Minibinder variants against a peptidyl carrier protein

The target is a peptidyl carrier protein from Actinomycetes.

Target sequence: MQHASVIAQFVVEEFLPDVAPADVDVDLDLVDNGVIDSLGLLKVIAWLEDRFGIAADDVELSPEHFRSIRSIDAFVVGATTPPVEAK

Starting binder: SYTLRLIRIMAKMVQNNLKGDPDVQKTARKIRKESDADELIKLLKKLKEEIQAGADLKDRNGQMDLAMIDDLINILEN

Predicted complex (target, then binder):
């Protein structure tokens, strides 16, 4: 997971202010556990646009992309397709 | 504005979820181009009615979509 710690930091700052980022299980279902709600989902996406340069208009948005820190990281990795084998 | 960004993100997500509903697609396109708050409230209420008319959406993810629309209307009204 390339971005999990910065994603976890945002999630706790926005939705779980009394929890340390390292204490959030990356596989925890954020929707089912009430961490993010409908408006929270939109806020996460807006933050991803700003932090990672993702244009929501250019990608497929599915609620399943945002259920956990692991799935958000996978969405970001897929949406920020590197140019030809960028290393 | 930040509220407009959230509204446009919502409209895009609804379009992705309801690709086969021409009424939803048309209303969502209008929402993505609109900036006037009073007009957006009208369009959001229309979109809500169109989603509620779709039985498949209610079974799949209707609570989330409707809750997003309600939250955004509340922000615009208050």
């Amino acid at each position: 997971m390339q971005h999990a710690s910065v994603i976890a930091q945002f999630v706790v700052e926005e939705f779980l202010p009394d929890v340390a980022p390292a204490d959030v299980d990356v596989d925890l279902d954020l929707v089912d556990n009430g961490v993010i709600d409908s408006l929270g989902l939109l806020k996460v996406i807006a933050w991803l646009e700003d932090r990672f340069g993702i244009a929501a208009d250019d990608v497929e948005l599915s609620p399943e992309h945002f259920r956990s820190i692991r799935s958000i990281d996978a969405f970001v990795v897929g949406a920020t397709t590197p140019p030809v084998e960028a290393k | 504005s930040y509220t407009l960004r959230l509204i446009r993100i919502m409209a895009k997500m609804v379009q992705n979820n309801l690709k086969g509903d021409p009424d939803v697609q048309k209303t969502a396109r209008k929402i993505r181009k609109e900036s006037d708050a009073d007009e957006l409230i009208k369009l959001l209420k229309k979109l809500k009615e169109e989603i509620q008319a779709g039985a498949d959406l209610k079974d799949r993810n209707g609570q989330m979509d409707l809750a997003m629309i309600d939250d955004l209307i509340n922000i615009l009204e208050n």

All structures here are computed models, and all binding outcomes are predictions, not measurements.

Round 1 is M68Y. The tyrosine form is predicted to perform worse against the target than the starting design, which remains the baseline. In binder helix 4, both methionine and tyrosine rest against target Ser38 and Leu42, but the swap costs binder Asn16 its contact with target Glu60. A rigid ring may fit here less easily than a flexible chain.

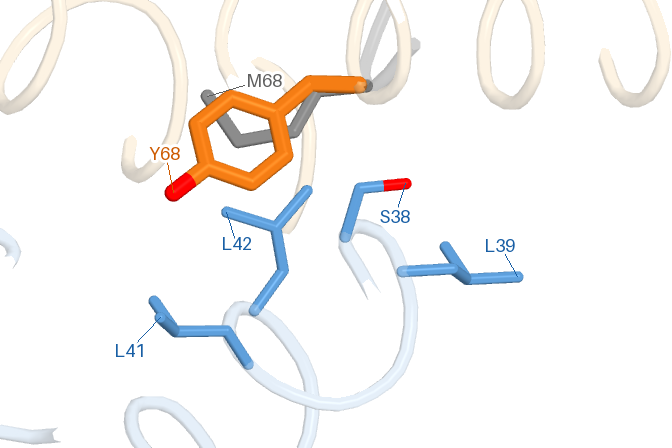
M68Y, with the old side chain in gray, the new one in orange, and target Ser38, Leu39, Leu41 and Leu42 in blue. Only one of the repeated predictions is pictured each time, with dashes for its possible hydrogen bonds; only those that persist from model to model count as bonds in the text.

Round 2 is L6E. Relative to the baseline, it makes the modelled interaction far weaker. Leu6, in binder helix 1, lies against target Leu42 and Lys43, while glutamate keeps only Leu42. Placing a charge against that leucine is probably costly, and no salt bridge to Lys43 forms to compensate.

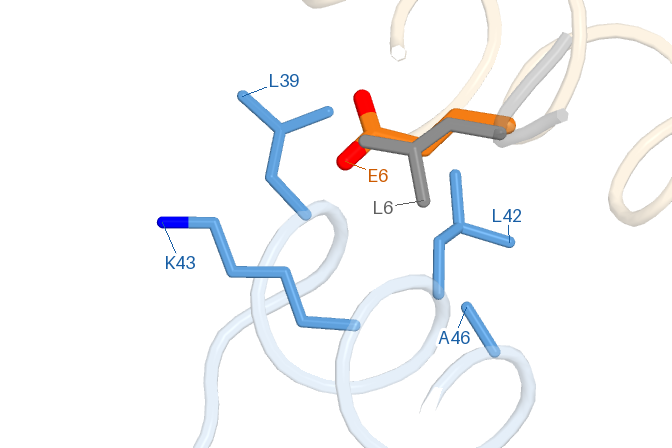
L6E beside target Leu39, Leu42, Lys43 and Ala46.

Round 3 is G62I. Its predicted effect on binding is an improvement, and it joins the baseline. Neither residue at this helix 4 position touches the target steadily. Nearby, however, binder Arg60 gains a salt bridge to target Glu64, which binder Asn61 now also touches, and binder Met13 reaches target Ser62. Replacing a flexible glycine may steady the helix and so help indirectly.

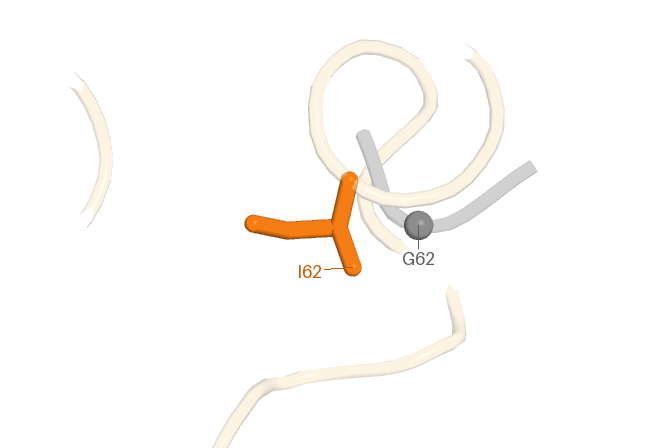
G62I, with the old binder overlaid on the new pose and no target residue near enough to draw.

Round 4 is L6P. Bottom line: much poorer predicted binding. Proline keeps the contact with target Leu42 but loses Lys43, and binder Asp71 loses its hydrogen bond to the backbone of target Leu39. Lacking an amide hydrogen, proline probably distorts helix 1 as well as covering less surface than leucine.

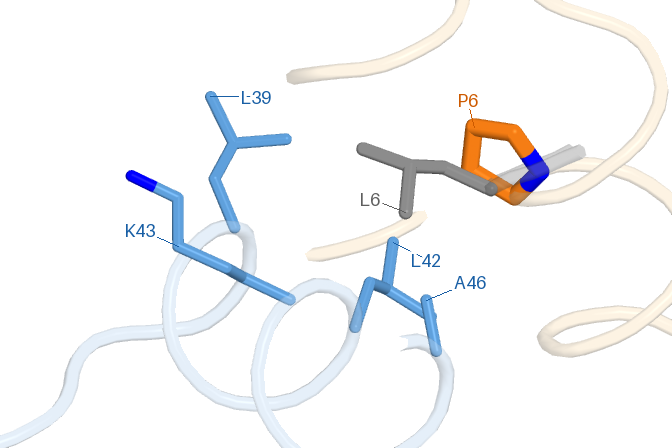
L6P beside target Leu39, Leu42, Lys43 and Ala46.

Round 5 is R8P. All told, the variant is expected to bind more weakly than the baseline. Binder position 8 has no steady target contact before or after, yet binder Met64 loses target Leu41, and binder Leu72 shifts from target Leu42 to Leu39. A proline in helix 1 may disturb how the whole binding face sits.

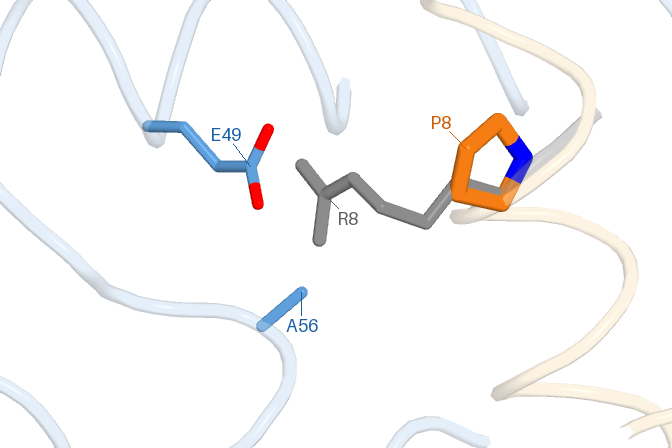
R8P with target Glu49 and Ala56.

Round 6 is R5L. In the model, this form performs worse than the baseline. Arg5, in binder helix 1, forms salt bridges with target Glu49 and Asp50, touches target Ala46 and hydrogen-bonds to its backbone. Leucine retains only the nonpolar contact with Ala46, suggesting that the polar interactions matter.

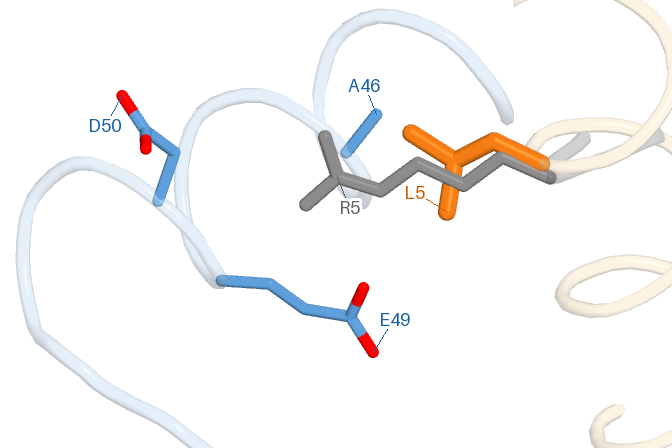
R5L facing target Ala46, Glu49 and Asp50.

Round 7 is R5W. It makes the predicted interaction weaker than the baseline's. Tryptophan leans on target Ala46 and Asp50 and hydrogen-bonds to Glu49, so it reaches the same residues as arginine, but without salt bridges. Taken with R5L, this suggests that the acidic patch favors a positive charge.

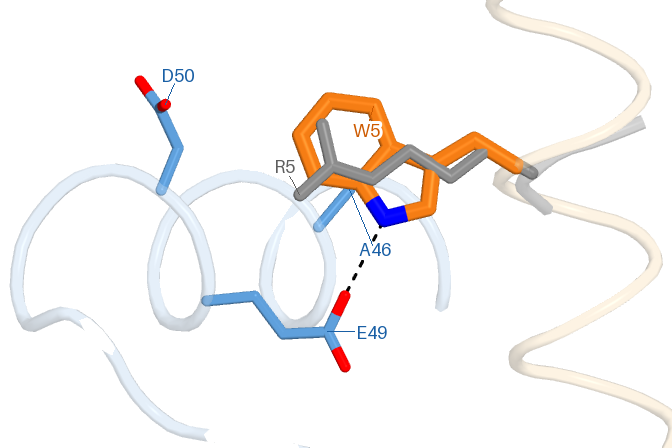
R5W facing target Ala46, Glu49 and Asp50.

Round 8 is N61S. Judged against the baseline, the computed effect is a reduction in binding. Asn61, in binder helix 4, meets target Pro63 and Glu64, while serine holds neither, probably because it is too short. The neighboring binder Arg60 also loses its salt bridge to target Glu64, though it gains one to Asp32.

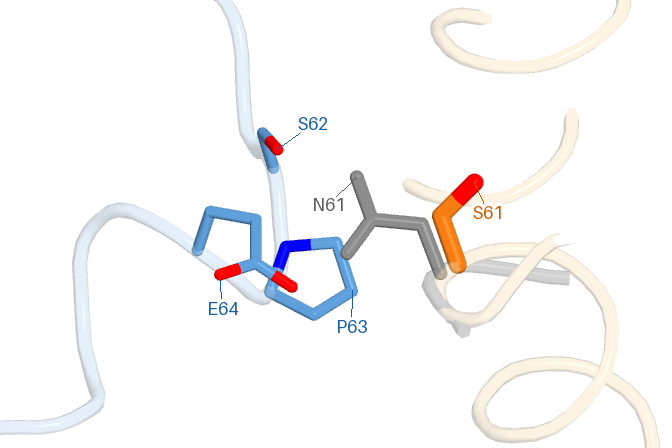
N61S near target Ser62, Pro63 and Glu64.

Round 9 is M68R. The bottom line is poorer predicted binding. In the current baseline, binder Met68 touches target Ser38, Leu41 and Leu42. Arginine adds a hydrogen bond to the Ser38 backbone but gives up Leu41. Its charge seems ill suited to this largely nonpolar patch.

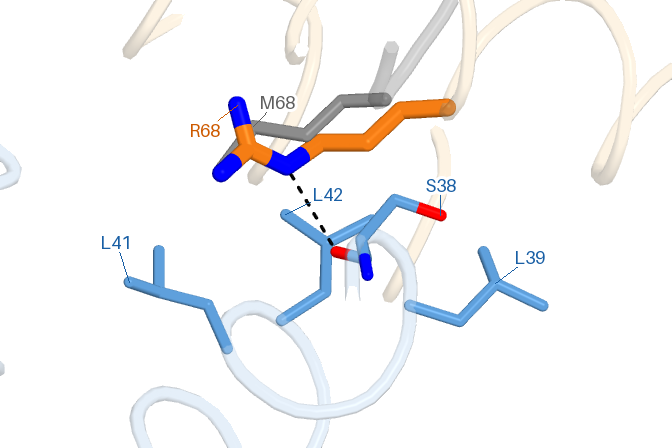
M68R beside target Ser38, Leu39, Leu41 and Leu42.

Round 10 is K19W. Overall, the variant is predicted to bind about as well as the baseline, and it is not kept. Lys19, in a binder loop, forms a salt bridge with target Glu60, whereas tryptophan finds no lasting partner. The bridge apparently adds little, as is common for ion pairs exposed to water.

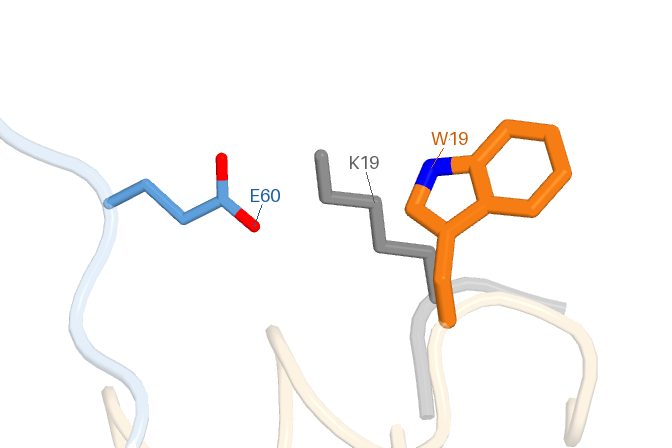
K19W near target Glu60.

Round 11 is M68D. Against the target, this form is expected to perform worse than the baseline. Aspartate hydrogen-bonds to target Ser38 and the backbone of Leu39, and touches Leu39 and Leu42, but loses Leu41. With tyrosine and arginine also falling short, binder position 68 appears to prefer a flexible, nonpolar side chain.

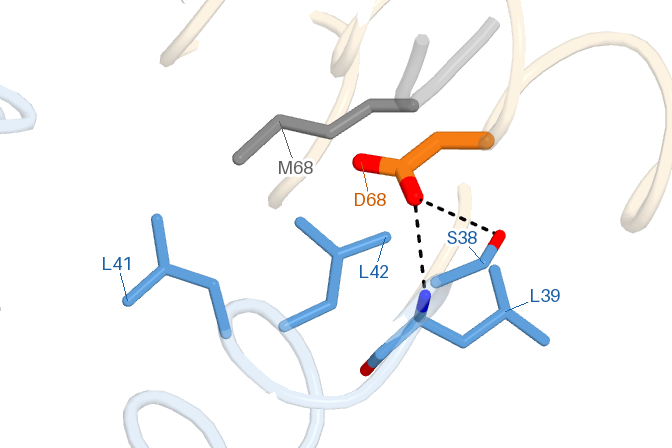
M68D beside target Ser38, Leu39, Leu41 and Leu42.

Round 12 is N16P. Relative to the baseline, it makes the computed interaction far weaker. Asn16, in binder helix 1, sits against target Glu60 and hydrogen-bonds to the backbone of Leu61, while proline only grazes them. Binder Lys12 also trades its backbone hydrogen bond with target Asp57 for a salt bridge. Lost bonds to the target backbone and a strained helix probably both contribute.

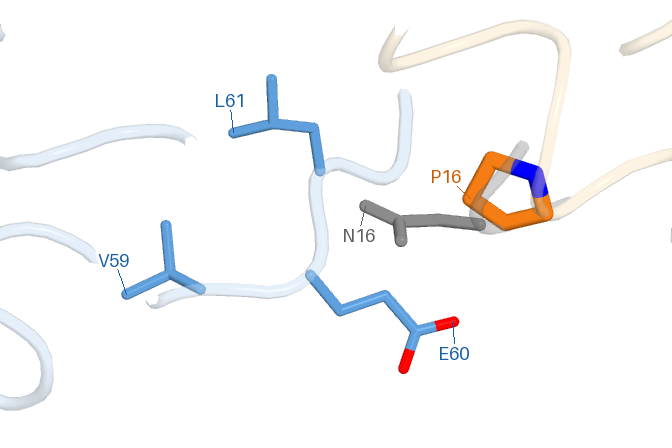
N16P alongside target Val59, Glu60 and Leu61.

Round 13 is M13N. The predicted effect is a large reduction in binding. Met13, in binder helix 1, nestles among target Leu41, Leu61, Ser62, Pro63 and Phe66. The shorter, polar asparagine merely brushes Leu61, and binder Lys12, Asn16 and Lys19 lose contacts with the same target loop. Met13 looks like a hydrophobic anchor that also positions its neighbors.

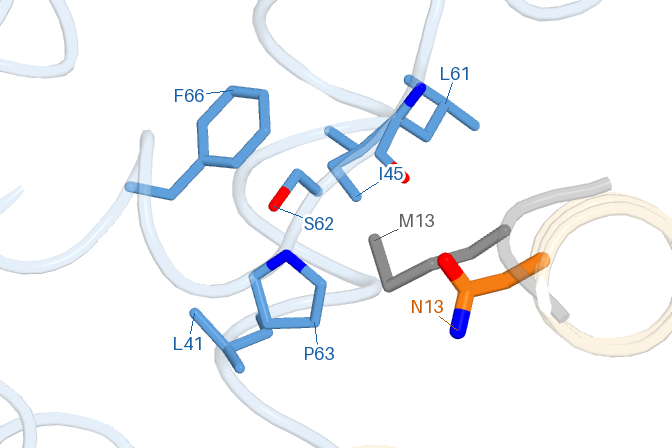
M13N among target Leu41, Ile45, Leu61, Ser62, Pro63 and Phe66.

Round 14 is I9L. Bottom line: predicted binding is essentially unaffected, and the baseline stands. Ile9, in binder helix 1, contacts target Leu42, Ile45 and Ala46, and leucine keeps Ile45 and Ala46. A hydrophobic side chain of the same size seems to serve despite its different branching.

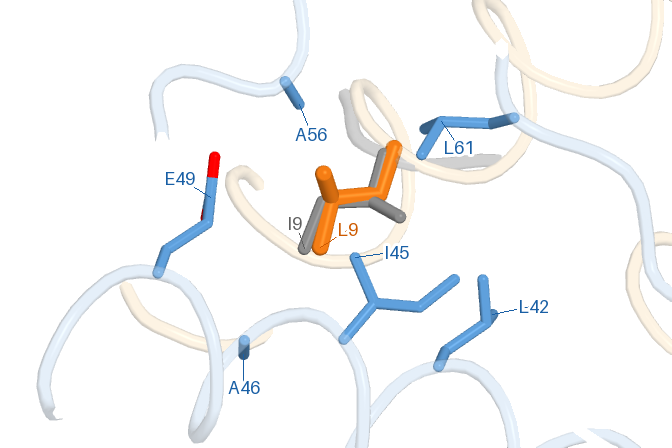
I9L with surrounding target residues, including Leu42, Ile45 and Ala46.

Round 15 is I75V. All told, the modelled variant binds much like the baseline, so isoleucine stays. Ile75, in binder helix 4, rests on target Leu39, which the smaller valine scarcely reaches. This contact near the binder's end appears to contribute little.

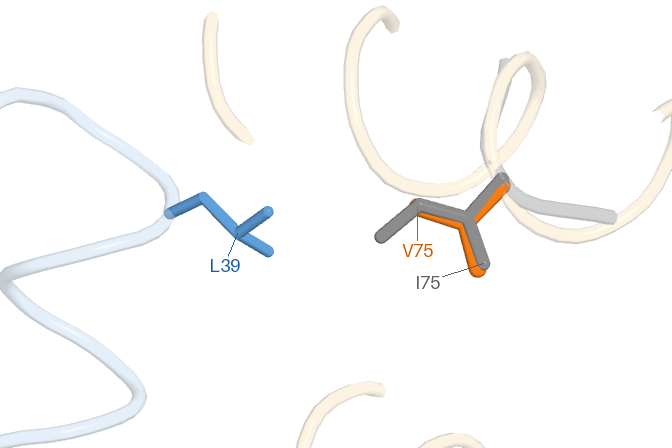
I75V next to target Leu39.

Round 16 is N16D. This form is predicted to perform better than the baseline, and the swap is carried forward with G62I. Aspartate preserves the contact with target Glu60 and the hydrogen bond to the Leu61 backbone. Meanwhile, binder Lys12 moves its backbone hydrogen bond from target Asp57 to Ala56. The contacts do not clearly explain the gain, especially as the new negative charge lies close to Glu60.

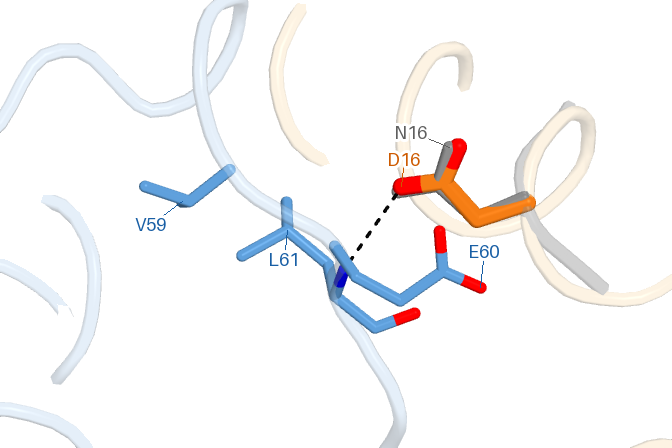
N16D alongside target Val59, Glu60 and Leu61.

Round 17 is Y2R. Relative to the new baseline, it leaves the predicted interaction about as strong, and it is not kept. Tyr2, in binder helix 1, lies against target Lys43, while arginine makes no steady contact. The ring's contact therefore seems dispensable.

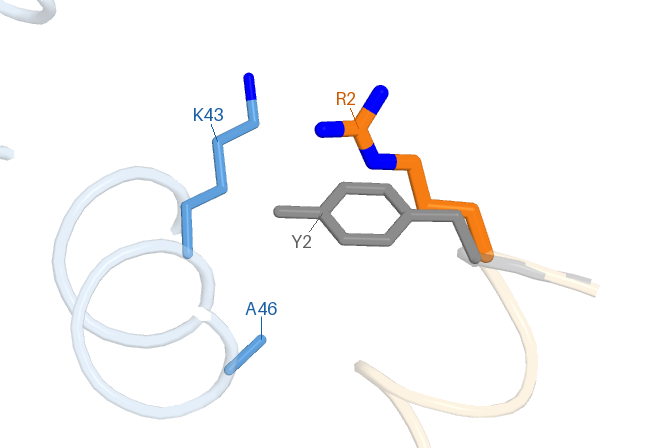
Y2R near target Lys43 and Ala46.

The best design overall is G62I/N16D. It is predicted to bind far better than the starting design, and its interface is modelled with confidence.

Final binder: SYTLRLIRIMAKMVQDNLKGDPDVQKTARKIRKESDADELIKLLKKLKEEIQAGADLKDRNIQMDLAMIDDLINILEN

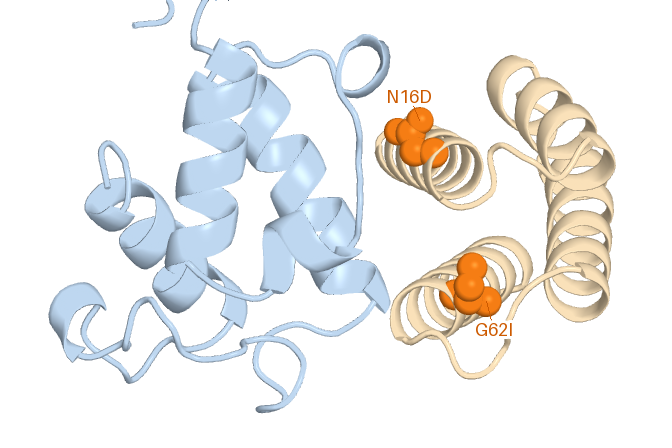
The final complex, with the target in pale blue, the binder in pale orange, and the G62I/N16D side chains as orange spheres.

For this target, the predictions favor a hydrophobic center bordered by polar contacts. In the center, they favor binder Met13 against target Leu61, Pro63 and Phe66, binder Leu6 against target Leu42 and Lys43, and a flexible, nonpolar binder Met68 against target Leu41 and Leu42. Either isoleucine or leucine serves at binder position 9.

Around that center, they favor a positive binder Arg5 facing target Glu49 and Asp50, and binder Asn61 reaching target Pro63 and Glu64. At binder position 16, which bonds to the backbone of target Leu61, aspartate ranks above asparagine. At binder position 62, isoleucine ranks above glycine without steady contact of its own. Binder positions 2, 19 and 75 each tolerate the one swap tried.

The predictions disfavor charged or polar replacements in the hydrophobic center, losing the charge at binder position 5, and shortening binder position 61. They also disfavor proline at every helix 1 position tried, even where the side chain makes no steady contact with the target.